Engineer: A lone glutamate sits on a strand among hydrophobic neighbors, the only acidic residue at this site on a Spirochaetota HigB family toxin, from a type II toxin-antitoxin system. The target sequence is MLMNLMNEAKMLKETKRYSAVKKDLDVFRAKLKKCKATCFQEFKEDFPSADQVGNKTIAVCIDIRGNNYRLIIENFYALQRTYFVKFMNHKDYDRKYRS

The binder is a nanobody, numbered sequentially along its chain, and starts as QVQLVESGGGLVQAGGSLRLSCAASGYTINNAAVGWFRQAPGKEREGVAAMSALLDVSLYADSVKGRFTISRDKGKNTVYLQMDSLKPEDTATYYCAAARGKDARSGYDQWGQGTQVTVSS

Structure prediction before any mutation:
Amino acid sequence: MLMNLMNEAKMLKETKRYSAVKKDLDVFRAKLKKCKATCFQEFKEDFPSADQVGNKTIAVCIDIRGNNYRLIIENFYALQRTYFVKFMNHKDYDRKYRS
Amino acid sequence: QVQLVESGGGLVQAGGSLRLSCAASGYTINNAAVGWFRQAPGKEREGVAAMSALLDVSLYADSVKGRFTISRDKGKNTVYLQMDSLKPEDTATYYCAAARGKDARSGYDQWGQGTQVTVSS
Repeated sequence: MLMNLMNEAKMLKETKRYSAVKKDLDVFRAKLKKCKATCFQEFKEDFPSADQVGNKTIAVCIDIRGNNYRLIIENFYALQRTYFVKFMNHKDYDRKYRS
Repeated sequence: QVQLVESGGGLVQAGGSLRLSCAASGYTINNAAVGWFRQAPGKEREGVAAMSALLDVSLYADSVKGRFTISRDKGKNTVYLQMDSLKPEDTATYYCAAARGKDARSGYDQWGQGTQVTVSS
């Protein structure tokens, strides 16, 4: 079994107003369905822009449409599950999670 | 030093219940991702349940969903696994685990020694 996005409907609803990134998010969903990562290091091989959020979480942020937007997820590798957390522009992400 | 200690295992008849505890020392688990794993003889260790660090969600393996509940008590720095409607196939050594730092591989870098759960038919 591959990584499964458990709350996909929430992600689609919250990102609906960003029609310009719909194709980029479809690419993310397709790549996640093929992902067999068992840890962050393996996940980053599949998603090179991935970074962990903060110092001590399993939360990951991924660049969408270059570095214009951040997609925040939580990966539970042992259970092969991913949860969508938030989608935001780079400026809002930096304000909330940097420092 | 950081330590996780499981307790609450034992022998129980099928259909019964057990509550496992995992007490953490040497650091707080309040903002950590935590999980329960199990390993039966001759099988690979498998994930059973996990709690998110950022969301108000708990996750379960399909084989235990609806029967097991993970929770934490932040005041006691303790994680629990409530196991209801136990089946013989739940027989295993149960381990708790926590993700402590950024370098945690597979998400979990601290593990307890395990507690035995045996479910008789």

How do the two meet?

Analyst: Every structure and binding effect here comes from a model, and none is an experimental finding. That glutamate is the target's E74, which hydrogen bonds with binder S52 and the backbone of A53 and L54. Further along CDR2, L55, V57 and L59 gather around target Y83, while framework D62 forms a salt bridge with target R81.

Engineer: The first round tries D56E in CDR2. What happens?

Analyst: Predicted binding is reduced. Binder D56 has no lasting contact with the target, and with glutamate the model cannot place the nanobody reliably. The charge is the same, and the contacts do not explain the loss.

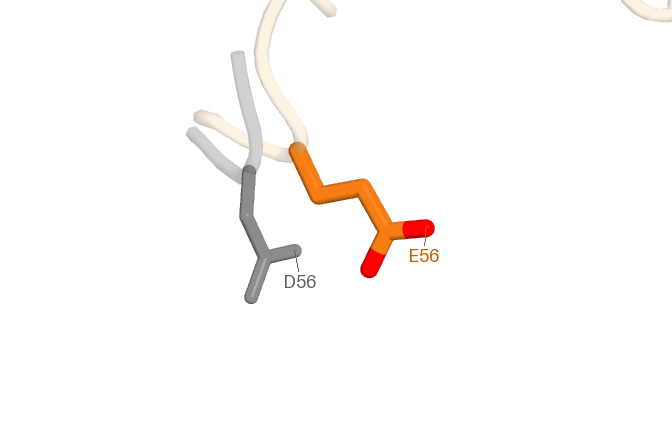
D56E has no target residue near enough to draw; in these close-ups the old side chain is gray, the new one orange and target residues blue. Throughout, dashed lines are the polar contacts of just the one model drawn; the text counts only contacts that most of the models share.

Engineer: And V57T next door?

Analyst: The modelled interaction gets much weaker. Binder V57 rests against target Y83, whereas the threonine variant has no dependable pose. Threonine keeps the shape but trades a methyl for a hydroxyl, so this spot probably needs a nonpolar surface.

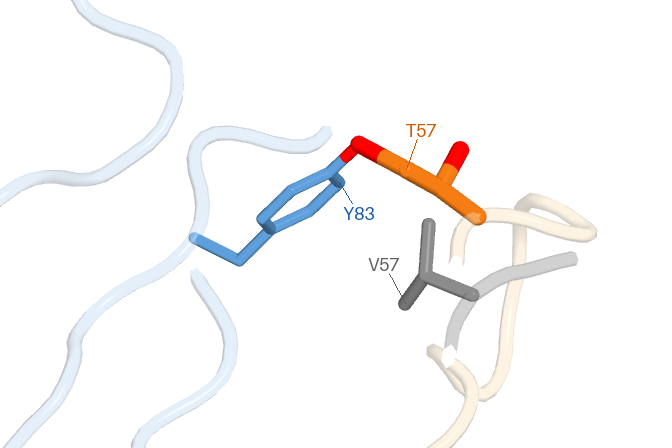
V57T is shown with target Y83.

Engineer: What about S52M+R105G?

Analyst: The pair is disfavored by the calculation. Binder S52 hydrogen bonds to target E74, while R105 in CDR3 only grazes target C39 and Q41. The variant's placement is uncertain. Methionine cannot supply serine's hydrogen bond, a plausible cause, though the two replacements are not separated.

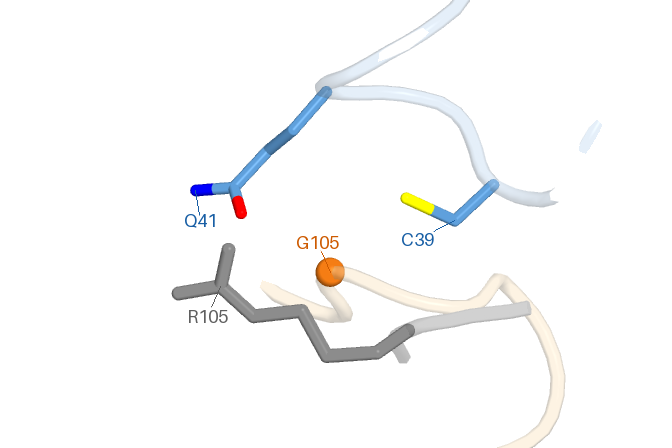
R105G is shown with target C39 and Q41.

Engineer: How does A50F+K102S fare?

Analyst: It is more likely to bind, by the model, and becomes the parent sequence. In CDR2, A50 reaches only target F76, but phenylalanine also covers A78 and L79, plausibly filling out a hydrophobic patch. Position 102 in CDR3 skims the target as either residue, and binder A99 gains contact with target I58. This round alone cannot divide the credit.

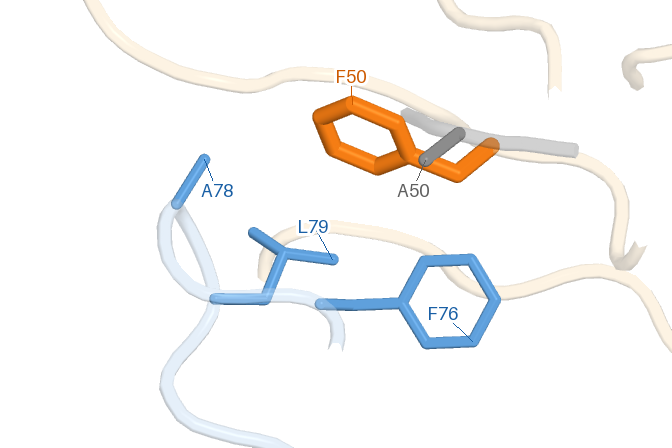
A50F is shown with target F76, A78 and L79.

Engineer: What does R100L do in CDR3?

Analyst: Predicted binding is essentially unchanged, so the parent sequence stays. Arginine and leucine both brush target N55 and K56, suggesting the charge matters little. A new contact between binder L54 and target A59 brings no clear gain.

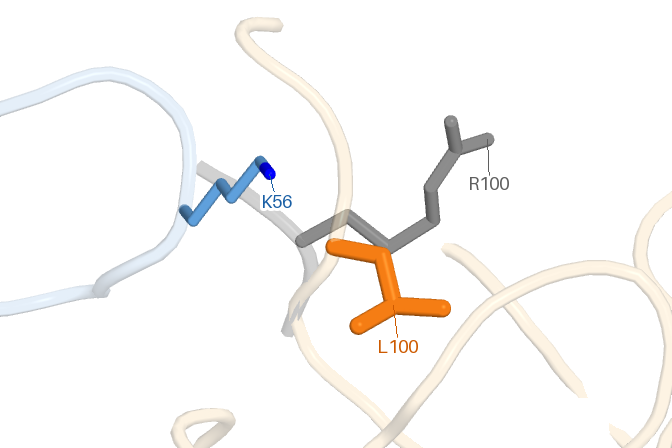
R100L is shown with target K56.

Engineer: And F50L+Y108L?

Analyst: It underperforms badly in silico. Binder F50 covers target F76, A78 and L79, and Y108 in CDR3 lightly touches I58 and F76. With two leucines, no reliable pose emerges. Hydrophobicity alone may not substitute for a broad ring, but either replacement could be responsible.

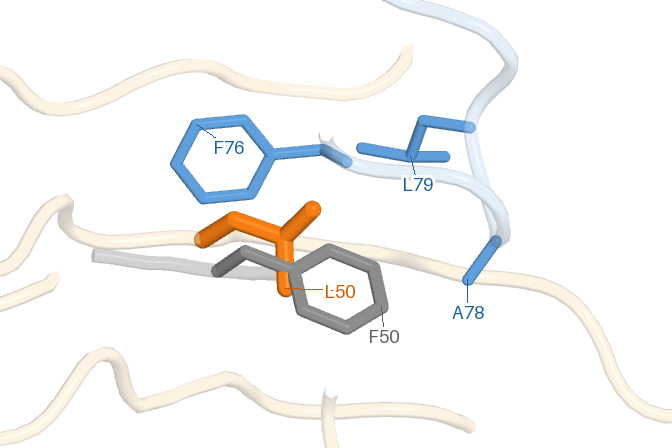
F50L is shown with target F76, A78 and L79.

Engineer: S102K restores the original lysine. With what result?

Analyst: Predicted binding is improved, and this becomes the parent sequence. Serine skims target Q52 and N55, while lysine holds no steady contact, so the effect looks indirect. Binder A99 leaves target I58, and CDR1 meets target K56 through Y27, A32 and the backbone of T28. Only A50F now differs from the start, which credits the earlier gain to the phenylalanine.

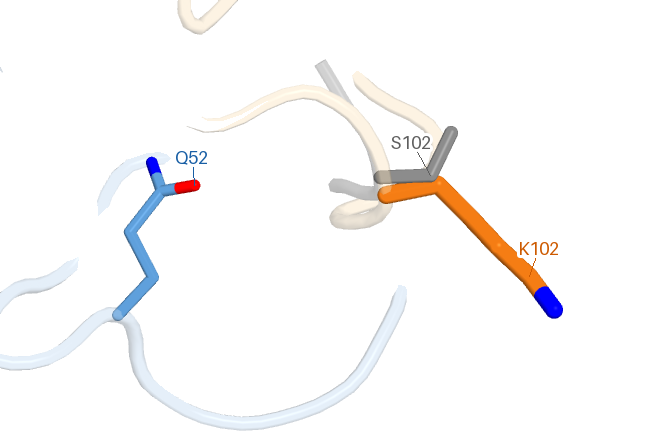
S102K is shown with target Q52.

Engineer: What comes of A32W+S52M?

Analyst: The design is far less likely to bind, by the model, and its pose is unresolved. In the parent sequence, A32 lies against target K56 and S52 bonds to E74. Tryptophan may crowd the first contact, and methionine gives up the second. Both variants carrying S52M lose ground, though it never appears alone.

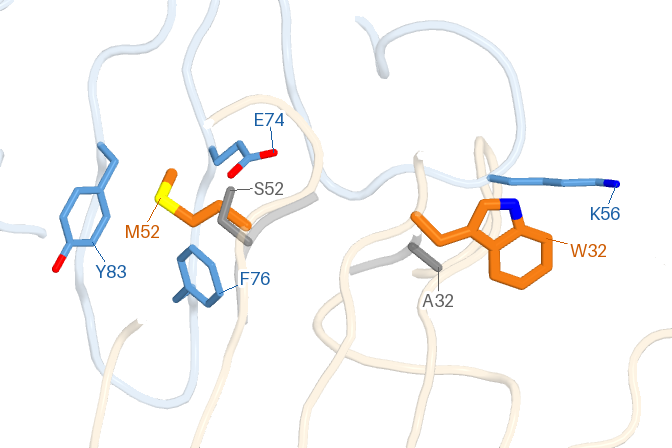
A32W+S52M is shown with target K56, E74, F76 and Y83.

Engineer: And D103N in CDR3?

Analyst: The calculation sees no real difference, and it is not kept. Either side chain just grazes target Q52, so the charge seems dispensable in this pose. Binder L54 loses its packing against target E74, and A104 against Q52, at no evident cost.

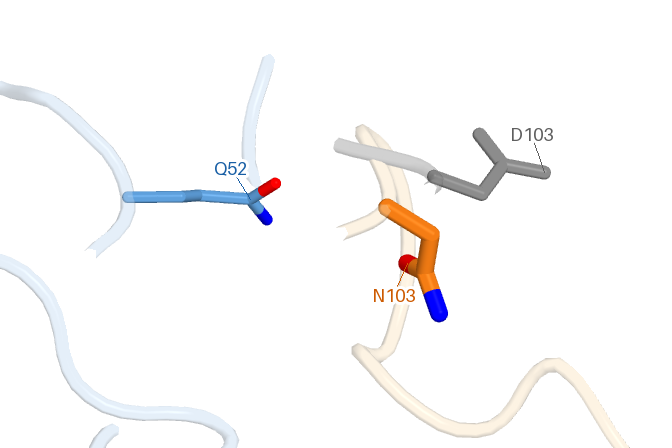
D103N is shown with target Q52.

Engineer: What about S106F, in the same loop?

Analyst: The modelled interaction gets stronger, giving a new parent sequence. Serine has no stable partner, whereas phenylalanine lies against target A78 and bonds backbone to backbone with T38. Binder D103 gains target C39, and target K56 passes from CDR1 to binder A53 and L54. The ring probably anchors CDR3 at the hydrophobic patch, helping the loop settle.

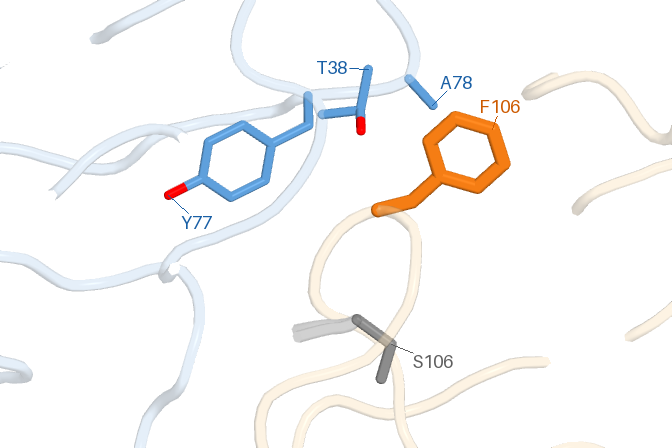
S106F is shown with target T38, Y77 and A78, the old binder laid onto the new pose.

Engineer: How does A33R+G101K do?

Analyst: It is strongly disfavored by the calculation. In CDR1, arginine keeps alanine's contact with target I58 and adds F76, a salt bridge to E74 and a hydrogen bond to the N75 backbone. But lysine in CDR3 loses the backbone bond between binder G101 and target N55. Binder L54 also loses its backbone bond to E74, and both it and A53 leave K56. Either bulky newcomer may displace the loops, outweighing the salt bridge.

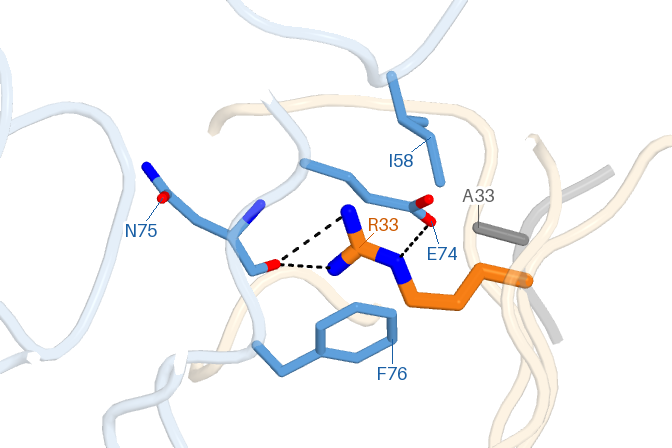
A33R is shown with target I58, E74, N75 and F76.

Engineer: And R100L+A104G?

Analyst: It performs on a par with the parent sequence in silico and is set aside. Before and after, position 100 only brushes target N55, and 104 only brushes C39, so both seem peripheral. Binder G101 gains a backbone bond to target Q52, while L54 loses K56.

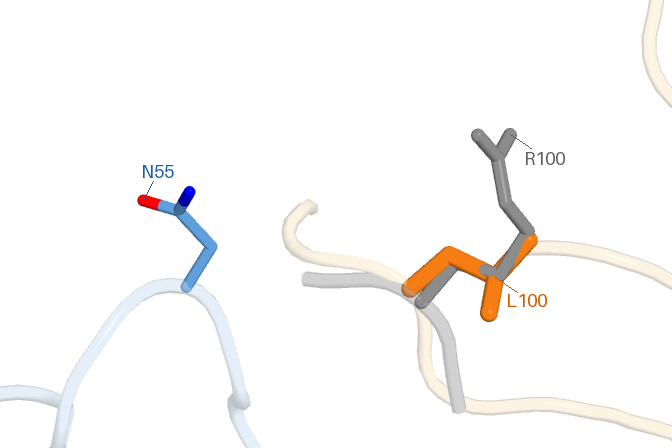
R100L is shown with target N55.

Engineer: What does A32H do in CDR1?

Analyst: Predicted binding holds level, and the parent sequence stands. Neither alanine nor histidine engages the target steadily in this pose, which probably leaves room for the larger side chain.

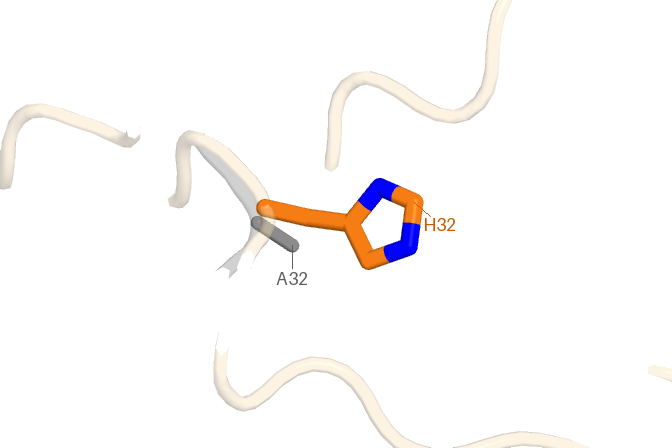
A32H is shown, with no target residue close enough to draw.

Engineer: What about V57L+D103E?

Analyst: The modelled interaction stays about as strong, so neither is adopted. Leucine meets target Y83 as valine does, consistent with a nonpolar preference. Binder D103 lies against target C39 and F40 and hydrogen bonds to the backbone of F40 and Q41. The longer glutamate adds packing with Q41 but keeps only the Q41 bond, apparently an even trade.

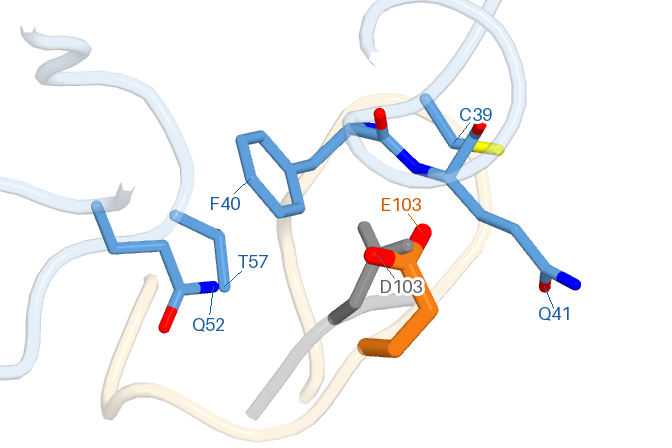
D103E is shown with target C39, F40, Q41, Q52 and T57.

Engineer: And G101S+F106D?

Analyst: It underperforms in silico. Serine gives up glycine's backbone bond to target N55 and merely skims Q52 and T57. Aspartate loses phenylalanine's hold on T38 and A78, and a charge would seem ill suited to that patch. Binder A53 also loses target K56, and D103 loses C39 and its F40 bond. The two replacements cannot be judged separately.

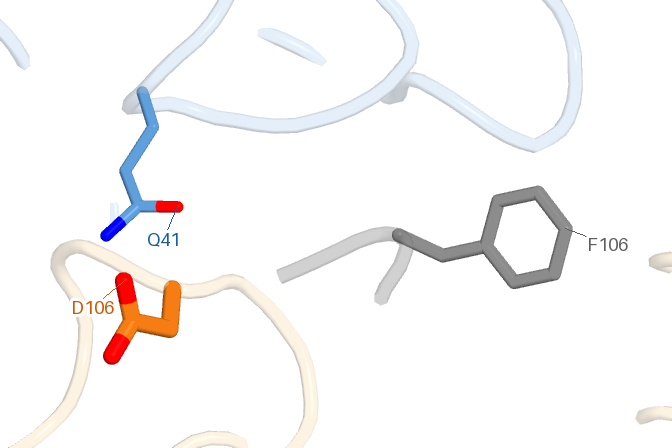
F106D is shown with target Q41, the old binder laid onto the new pose.

Engineer: How does R105P fare in CDR3?

Analyst: Predicted binding is about unchanged, and it is not carried forward. Arginine and proline each make only glancing contact with target T38, so the loop seems to tolerate both the rigidity and the lost charge.

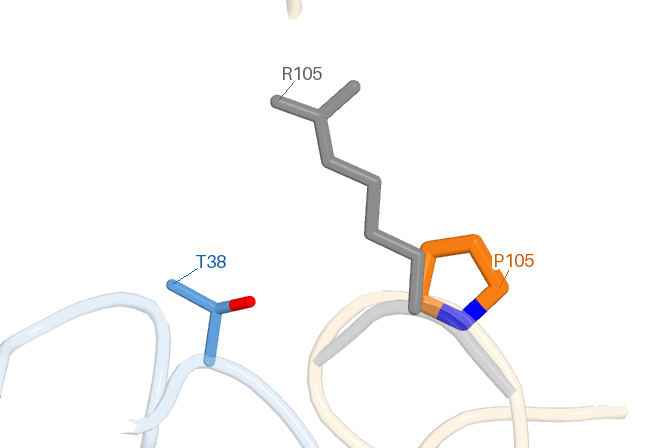
R105P is shown with target T38.

Engineer: Which design is best overall?

Analyst: A50F+S106F, which is far more likely to bind than the start, by the model, and has a confidently predicted interface. Its sequence is QVQLVESGGGLVQAGGSLRLSCAASGYTINNAAVGWFRQAPGKEREGVAFMSALLDVSLYADSVKGRFTISRDKGKNTVYLQMDSLKPEDTATYYCAAARGKDARFGYDQWGQGTQVTVSS

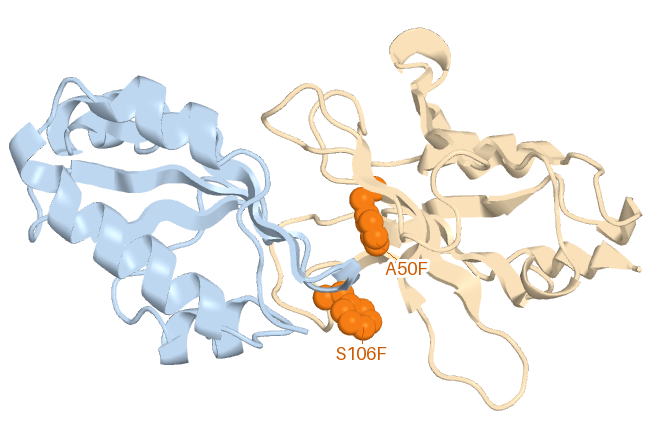
The final complex shows the target in pale blue, the binder in pale orange and the side chains changed from the start as orange spheres.

Engineer: So what does this target want from a binder?

Analyst: The predictions favor phenylalanine at binder positions 50 and 106, the first covering target F76, A78 and L79 and the second also meeting A78. They favor a nonpolar residue at 57, alongside L55 and L59, against target Y83. The best design retains S52 and the neighboring backbone bonds to target E74, D62 paired with target R81, and D103 against the target's F40 and Q41 backbone. Binder positions 100, 104 and 105 appear tolerant.

The calculation disfavors threonine at 57 and glutamate at 56. On the less certain evidence of paired replacements, it also argues against methionine at 52, tryptophan at 32, arginine at 33, aspartate at 106, swapping the rings at 50 and 108 for leucine, and giving up glycine at 101.